# Side-chain requirements at the interface between a minibinder and TsaE

A surface that mixes hydrocarbon with charge poses a double problem for a binder, which must cover the nonpolar side chains closely without stranding the polar ones away from water. The site examined here was such a surface, on the tRNA threonylcarbamoyladenosine biosynthesis protein TsaE from a Flavobacteriaceae bacterium. The binder was a miniprotein of 78 residues.

Target sequence: MKSTLILTKEYSLEEIEDLCSLLLPLLLGKKVLFYAPMGAGKTTLIKQLLRNLNIDGNVQSPTFSILNEYYSNEIQDFIYHFDLYRIEKEEELTQIGFEDYLDGNRTVLIEWADRLEVFKPHDALCVEIEINGLNSRVLRLMKLN

Starting binder sequence: MKKKSKKKKSKEELEEELAKAAQEFFDKATKIVSKQFPKSERRKYYAILLEILLDIVEGDLTYDEAMKEFEKRVKEAR

Structure prediction before any mutation:
């Protein structure tokens, strides 16, 4: 599967808020696949993205442990966050209707997206994070073709 | 075919050139925004920047055209 590089950005941990302000206009309404090693800070980045969207925190459904549902007053819509770390079999995703979340126009943030093989969306954005130093990271944003 | 292909850029070579132009624009434009505007105002200028960036990635604008468009839209958004 081919991808097109949109941008590369080196950043420090102190710059995460501004980085998220930069990225948000591209990520809204998209399926966003996060690829990063353990400890690279992808969860920290996602939490900051959610803060920038003014999440009021009233919608967290514990129905499925891998899914967090948020409502953003800023965009007046739901945002979905999947953490696939613990997924052992892709059939678990079918049981929660994972494909239905991908079929809409809502923002879907997916951690541990390397666990996806059959369910990988074709129209997604990919965020890769590489550790470049103790306080330094490199982010690459790509569009799947 | 070897002699003919030296005049034409491969698809991969064209994509690499577009990616380089997009990255140069991105680096310069983000620096301009961060120098000129406080953090509280940057989001709208980043949105302008990213729209233009995608035009470079798709081959619709050259680097120079993108810089001119960016400067124009930033001035209009002030």

All structures and statements about binding below came from computation, not experiment.

The binder initially met the target with two helices. On the first, Gln23 hydrogen-bonded to the backbone of target Thr8, while Phe26 and Thr30 lay against target Leu22. On the second, Tyr46, Ala47, Leu50, Leu53 and Leu54 spanned a target helix (Asp18 to Leu26) and the adjacent strand (Ile6 and Leu7). Binder Arg42, Arg43 and Glu58 formed salt bridges with target Asp18, Glu74 and Lys143, respectively. Each mutation was made in the best design so far and judged against it.

## The ends of the second helix

Owing to L54W, the modelled complex weakened. Binder Leu54 had rested on target Ile6 and Leu26, whereas the tryptophan design could not be placed reliably on the target. The larger indole may have been hard to accommodate in this setting, although that remained an inference.

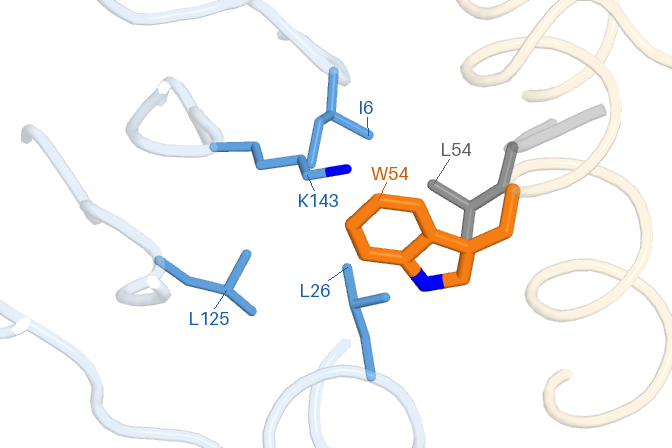
Binder mutation L54W near target Ile6, Leu26, Leu125 and Lys143, with the old side chain gray, the new one orange and target residues blue, as in all close-ups. Dashes in these pictures mark polar contacts in a single prediction; the description keeps to bonds found in a majority of the models.

Against the target, L54R made for a worse predicted binder. Again no dependable binding geometry emerged. A charged guanidinium group would plausibly be a poor substitute for leucine beside the hydrocarbon of target Ile6 and Leu26.

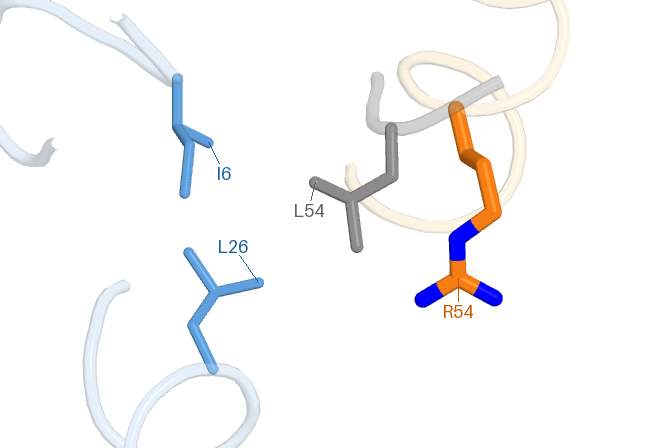
Binder mutation L54R with target Ile6 and Leu26.

When E58W was made, the binder was expected to bind far worse. Tryptophan could not reproduce the salt bridge from binder Glu58 to target Lys143, and the position of the binder became uncertain. Lost charge, added bulk or both may have been responsible.

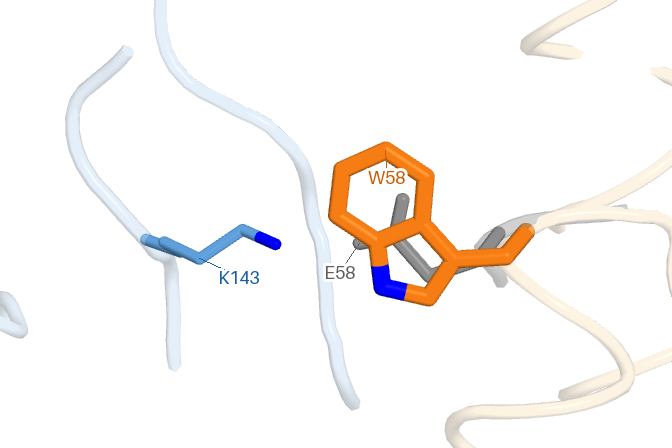
Binder mutation E58W beside target Lys143, with the variant laid onto the earlier design's pose.

With R42K, the binder was predicted to hold the target less firmly. Binder Arg42 had paired with target Asp18, and lysine preserved its charge but offered a shorter reach and fewer hydrogen-bond donors. Without a trustworthy model of the complex, the cause could not be established. The starting design remained the best so far.

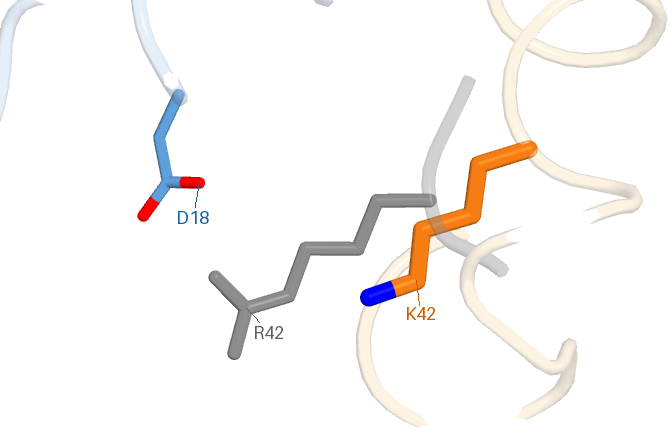
Binder mutation R42K with target Asp18.

## The nonpolar centre and its border

The L50A design was predicted to bind far more tightly than the starting one. Binder Leu50 had touched target Leu22, Pro25 and Leu26, and alanine retained Pro25 and Leu26. Nearby, binder Leu53 exchanged target Leu7 for Leu26, and binder Val57 reached target Ile6. The smaller side chain apparently let the second helix settle more favorably against the target. L50A was carried forward.

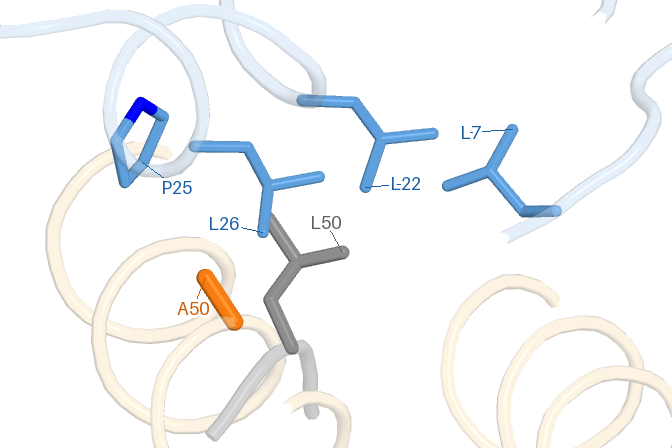
Binder mutation L50A with target Leu7, Leu22, Pro25 and Leu26.

After L53V, the computed complex stayed about as strong as before. Valine kept the contact with target Leu26 but gave up Ile6. Binder Lys39 replaced Arg42 as the partner of target Asp18, binder Tyr46 lost its hydrogen bond to that aspartate, and binder Phe26 left target Lys9. A smaller branched residue thus seemed tolerable, but the mutation was not retained.

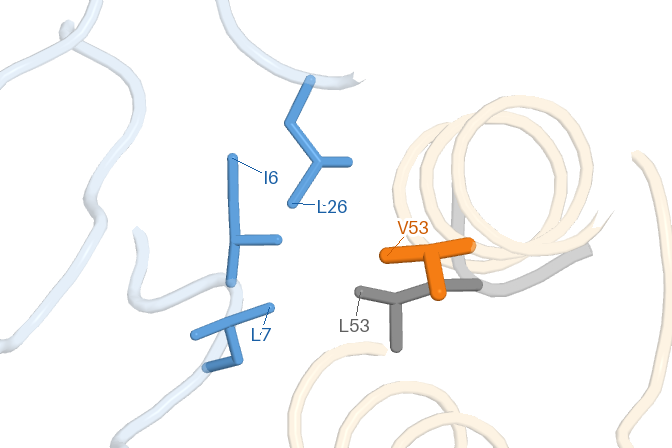
Binder mutation L53V with target Ile6, Leu7 and Leu26.

D27W made for a far worse binder in the prediction. Binder Asp27, on the first helix, had only grazed target Thr8, and the tryptophan design found no well-defined placement. So slight an original contact did not explain the size of the loss.

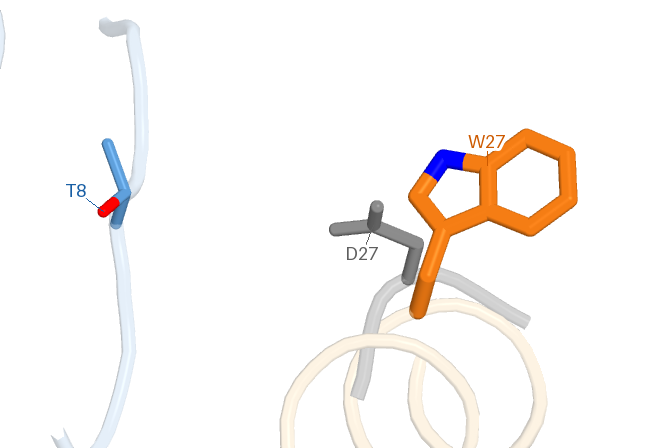
Binder mutation D27W with target Thr8.

## The target helix around Asp18 and Ser21

Once Y46M was introduced, the binder was expected to bind far worse. Binder Tyr46 had lain across target Asp18, Ser21 and Leu22 and hydrogen-bonded to Asp18. Methionine touched only Leu22 and Pro25, leaving the polar part of this patch unserved. A new contact between binder Ala19 and target Leu5 evidently did not compensate.

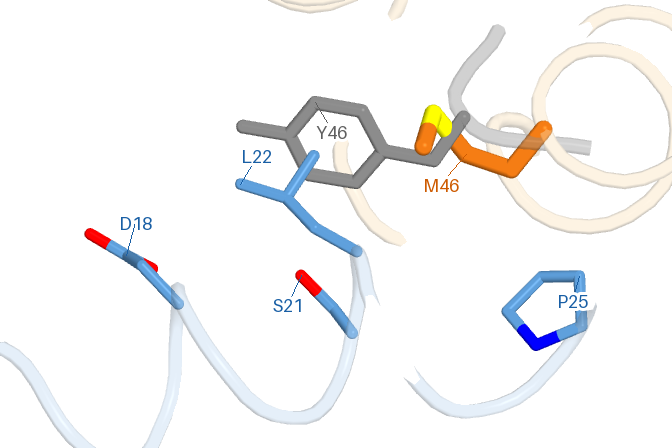
Binder mutation Y46M with target Asp18, Ser21, Leu22 and Pro25.

With Y46F, the modelled binder held the target much less firmly. The ring still covered target Ser21 and Leu22, but both the packing and the hydrogen bond with Asp18 disappeared. Since only the hydroxyl had been removed, an aromatic ring alone appeared insufficient.

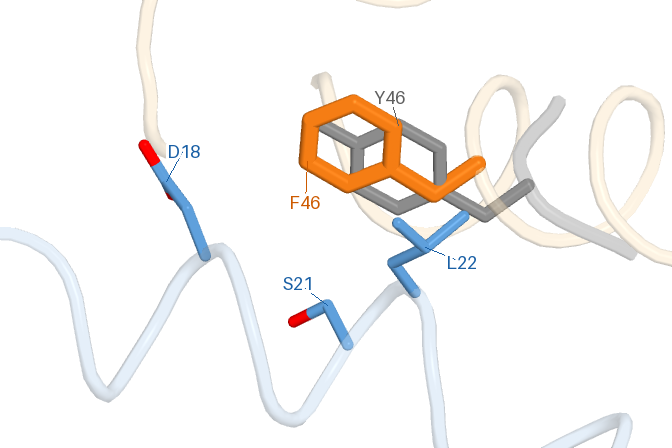
Binder mutation Y46F with target Asp18, Ser21 and Leu22.

The Y46D design was expected to bind far less tightly than the best design so far. Aspartate scarcely reached target Ser21, Leu22 and Pro25, and it placed a negative charge in the vicinity of Asp18. Binder Lys39 took over the salt bridge from Arg42, while binder Phe26 and Ala47 lost target Lys9 and Pro25, respectively. Polarity without a ring seemed no more adequate.

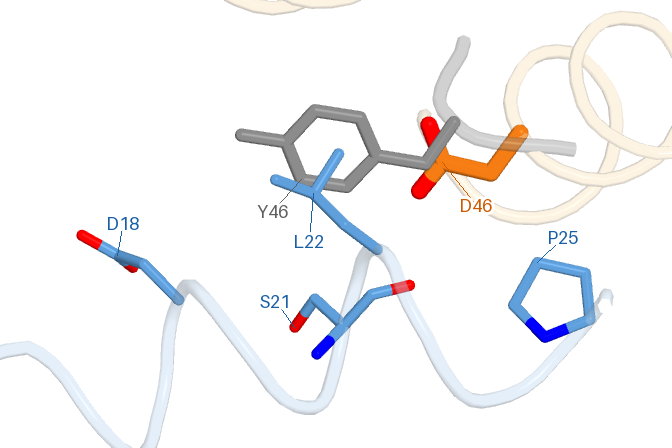
Binder mutation Y46D with target Asp18, Ser21, Leu22 and Pro25.

## The target strand and neighboring helix

Owing to L53M, the predicted complex weakened greatly. Binder Leu53 had bridged target Ile6 and Leu26, whereas methionine lay on Ile6 and Leu7. The changes around target Asp18 and Lys9 matched those seen with the tolerated valine, so they could not alone account for the result. Losing Leu26, or introducing a flexible unbranched chain, may have mattered more.

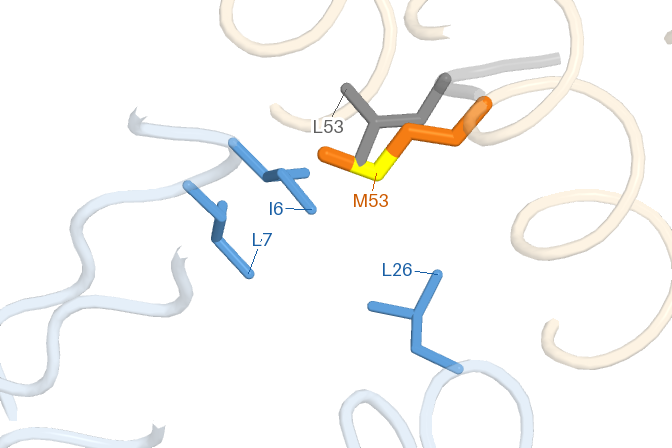
Binder mutation L53M with target Ile6, Leu7 and Leu26.

Against the target, L53W yielded a worse computed binder. Tryptophan kept target Ile6 and Leu26 and added Leu141, but binder Ala47, Leu54 and Val57 lost their respective contacts with target Pro25, Leu26 and Ile6. The indole probably propped the helix away from the surface. Touching Leu26 was therefore not enough, and position 53 appeared to prefer a compact, branched side chain.

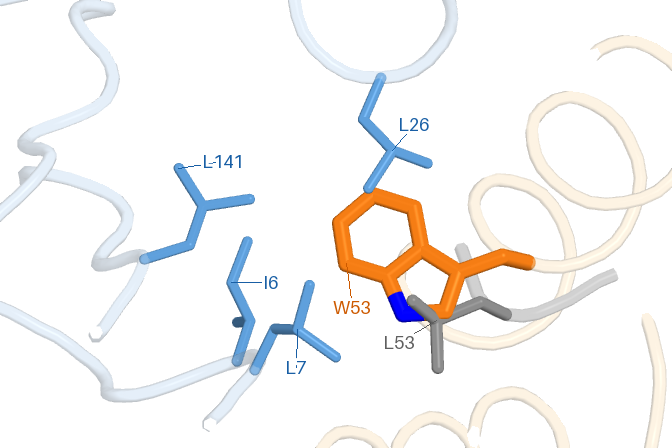
Binder mutation L53W with target Ile6, Leu7, Leu26 and Leu141.

When A19L was made, binding was predicted to be far worse. On the first helix, leucine settled against target Leu5, which binder Ala19 had merely brushed, but binder Val57 lost target Ile6. Added bulk at this edge may have disturbed the seating of the other helix, though the exchange hardly explained so large a decline.

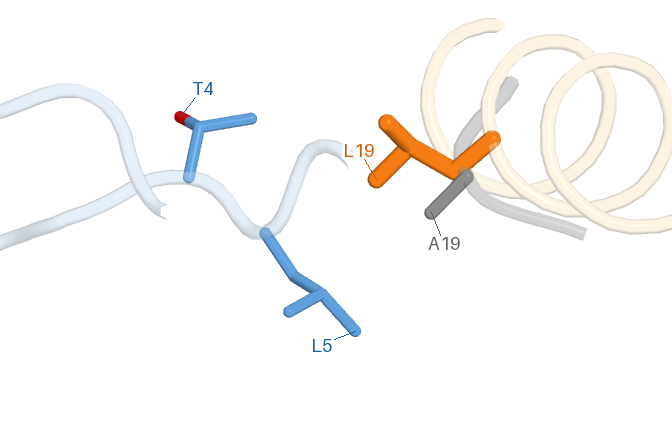
Binder mutation A19L with target Thr4 and Leu5.

With Y46H, the binder was predicted to hold the target about as firmly as before. Histidine covered target Ser21 and Leu22 and hydrogen-bonded to Ser21 instead of Asp18. Together with the other substitutions here, this suggested a preference for an aromatic side chain able to hydrogen-bond, with some freedom in its partner. Tyrosine was retained.

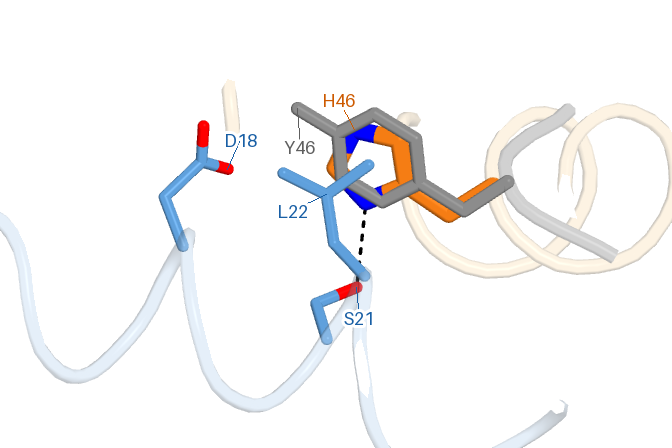
Binder mutation Y46H with target Asp18, Ser21 and Leu22.

The A22L design was expected to bind less tightly than the best design so far. Binder Ala22 had only skimmed target Ile6, and leucine did little more against Leu5 and Ile6. Binder Ala19 gained target Leu5, binder Val57 gained target Lys143, and the contacts around target Asp18 and Lys9 rearranged as they had with L53V. These shifts gave no clear explanation, beyond showing that the extra volume found little to pack against.

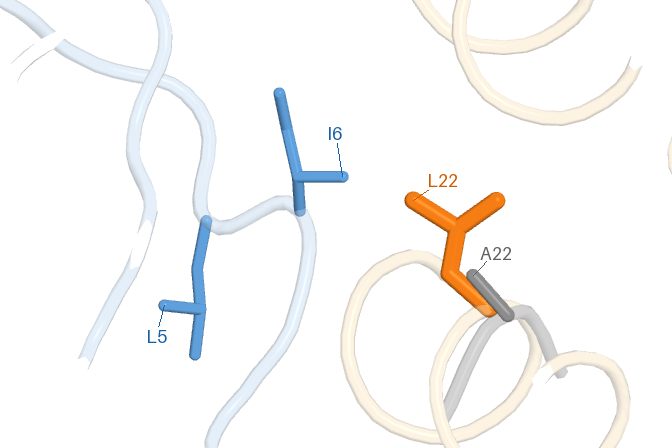
Binder mutation A22L with target Leu5 and Ile6.

## Around target Leu22 and Leu26

Owing to T30V, the modelled complex strengthened. Binder Thr30 and its replacement both lay against target Leu22, but valine presented a methyl group in place of the hydroxyl. This probably suited the nonpolar neighbor better without altering the shape of the side chain. Binder Leu54 also gained packing on target Ile6. The best design so far became L50A+T30V.

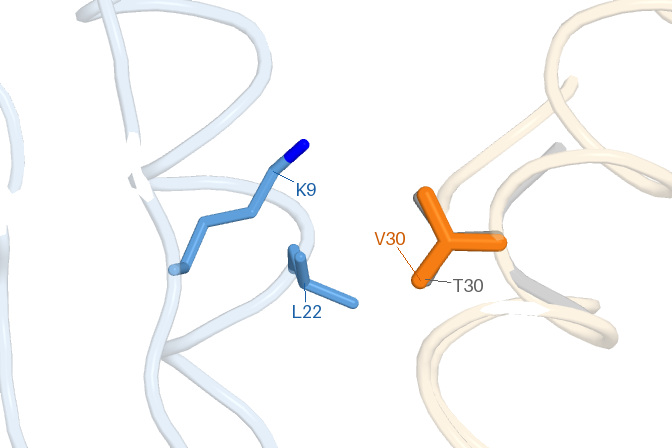
Binder mutation T30V with target Lys9 and Leu22.

Tried again in this background, L54W made for a better predicted binder. Tryptophan retained the leucine's contacts with target Ile6 and Leu26, extended to Lys30 and Leu125, and hydrogen-bonded to the Leu26 backbone. Binder Gln23 gained target Leu7, although binder Tyr46 lost all contact with target Asp18 and binder Arg43 lost a hydrogen bond to the backbone of target Asn52.

The same mutation had been unfavorable in the starting design. Reseating of the helix by L50A may have made room for the indole, but its contribution was not separated from that of T30V. L54W was carried forward.

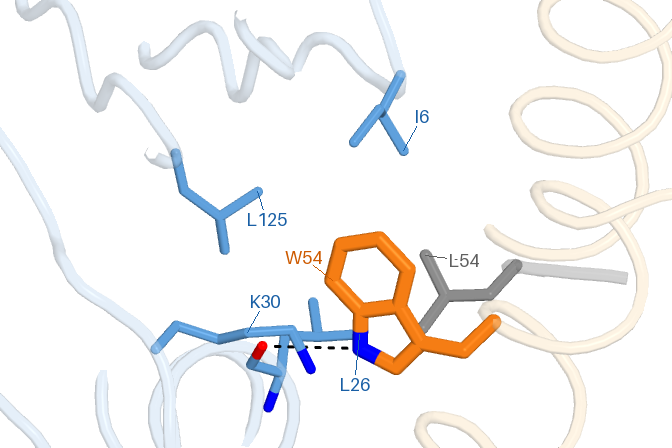
Binder mutation L54W with target Ile6, Leu26, Lys30 and Leu125.

When F26Y was added, the binder was expected to bind worse. Binder Phe26 had contacted target Leu7, Lys9 and Leu22. Tyrosine packed against Leu7 and Leu26 and hydrogen-bonded to the Leu22 backbone, while binder Trp54 gained target Leu141. The new bond presumably failed to repay the altered packing and the burial of a hydroxyl among leucines, and phenylalanine was kept.

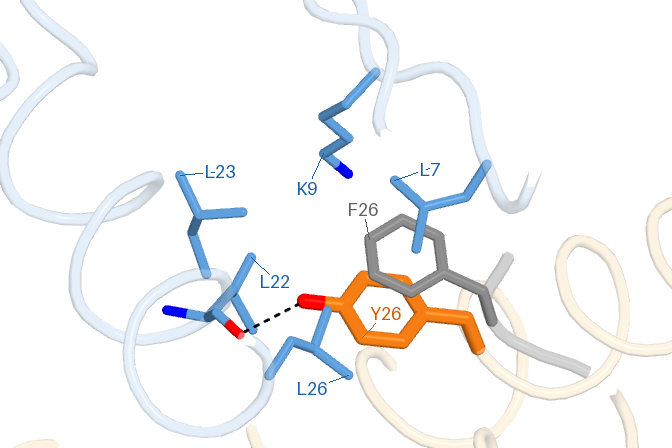
Binder mutation F26Y with target Leu7, Lys9, Leu22, Leu23 and Leu26.

## Preferences of the site

The best design overall was T30V+L50A+L54W. It was predicted to bind far better than the starting design, and its interface was modelled with confidence.

Final binder sequence: MKKKSKKKKSKEELEEELAKAAQEFFDKAVKIVSKQFPKSERRKYYAILAEILWDIVEGDLTYDEAMKEFEKRVKEAR

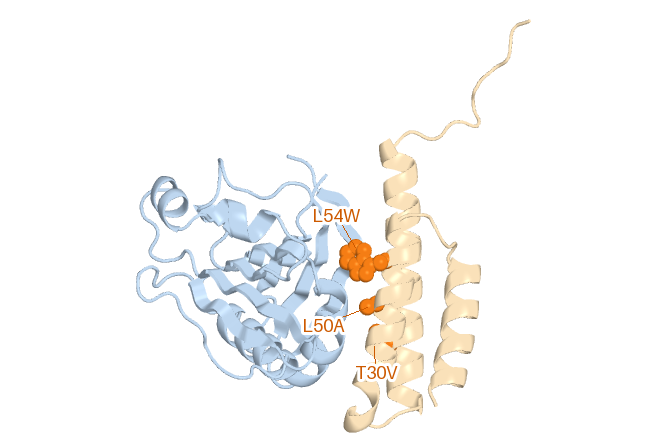
The whole final complex, with the target pale blue, the binder pale orange and side chains that differ from the start as orange spheres.

The predictions favored a closely fitted nonpolar core over target Ile6, Leu7, Leu22, Pro25 and Leu26. On the binder, this meant phenylalanine at 26, valine at 30, a small alanine at 50 and leucine or valine at 53, with Val57 covering target Ile6. Tryptophan at 54 offered both broad packing and a backbone hydrogen bond, but was favored only with Ala50 and Val30 in place.

Around this core, the preferred model kept binder Gln23 bonded to the backbone of target Thr8 and binder Glu58 paired with target Lys143. Position 46 favored a ring bearing a polar group, tyrosine or histidine, although the hydrogen bond to target Asp18 was absent from the final model. Arginine was preferred to lysine at 42 in the starting design, but its salt bridge likewise did not persist.

The predictions disfavored leucine at 19 or 22, tryptophan at 27 or 58, methionine or tryptophan at 53, arginine at 54, a hydroxyl on the ring at 26, and methionine, phenylalanine or aspartate at 46. Overall, they favored side chains sized to let their neighbors reach the target over those that merely added contacts of their own.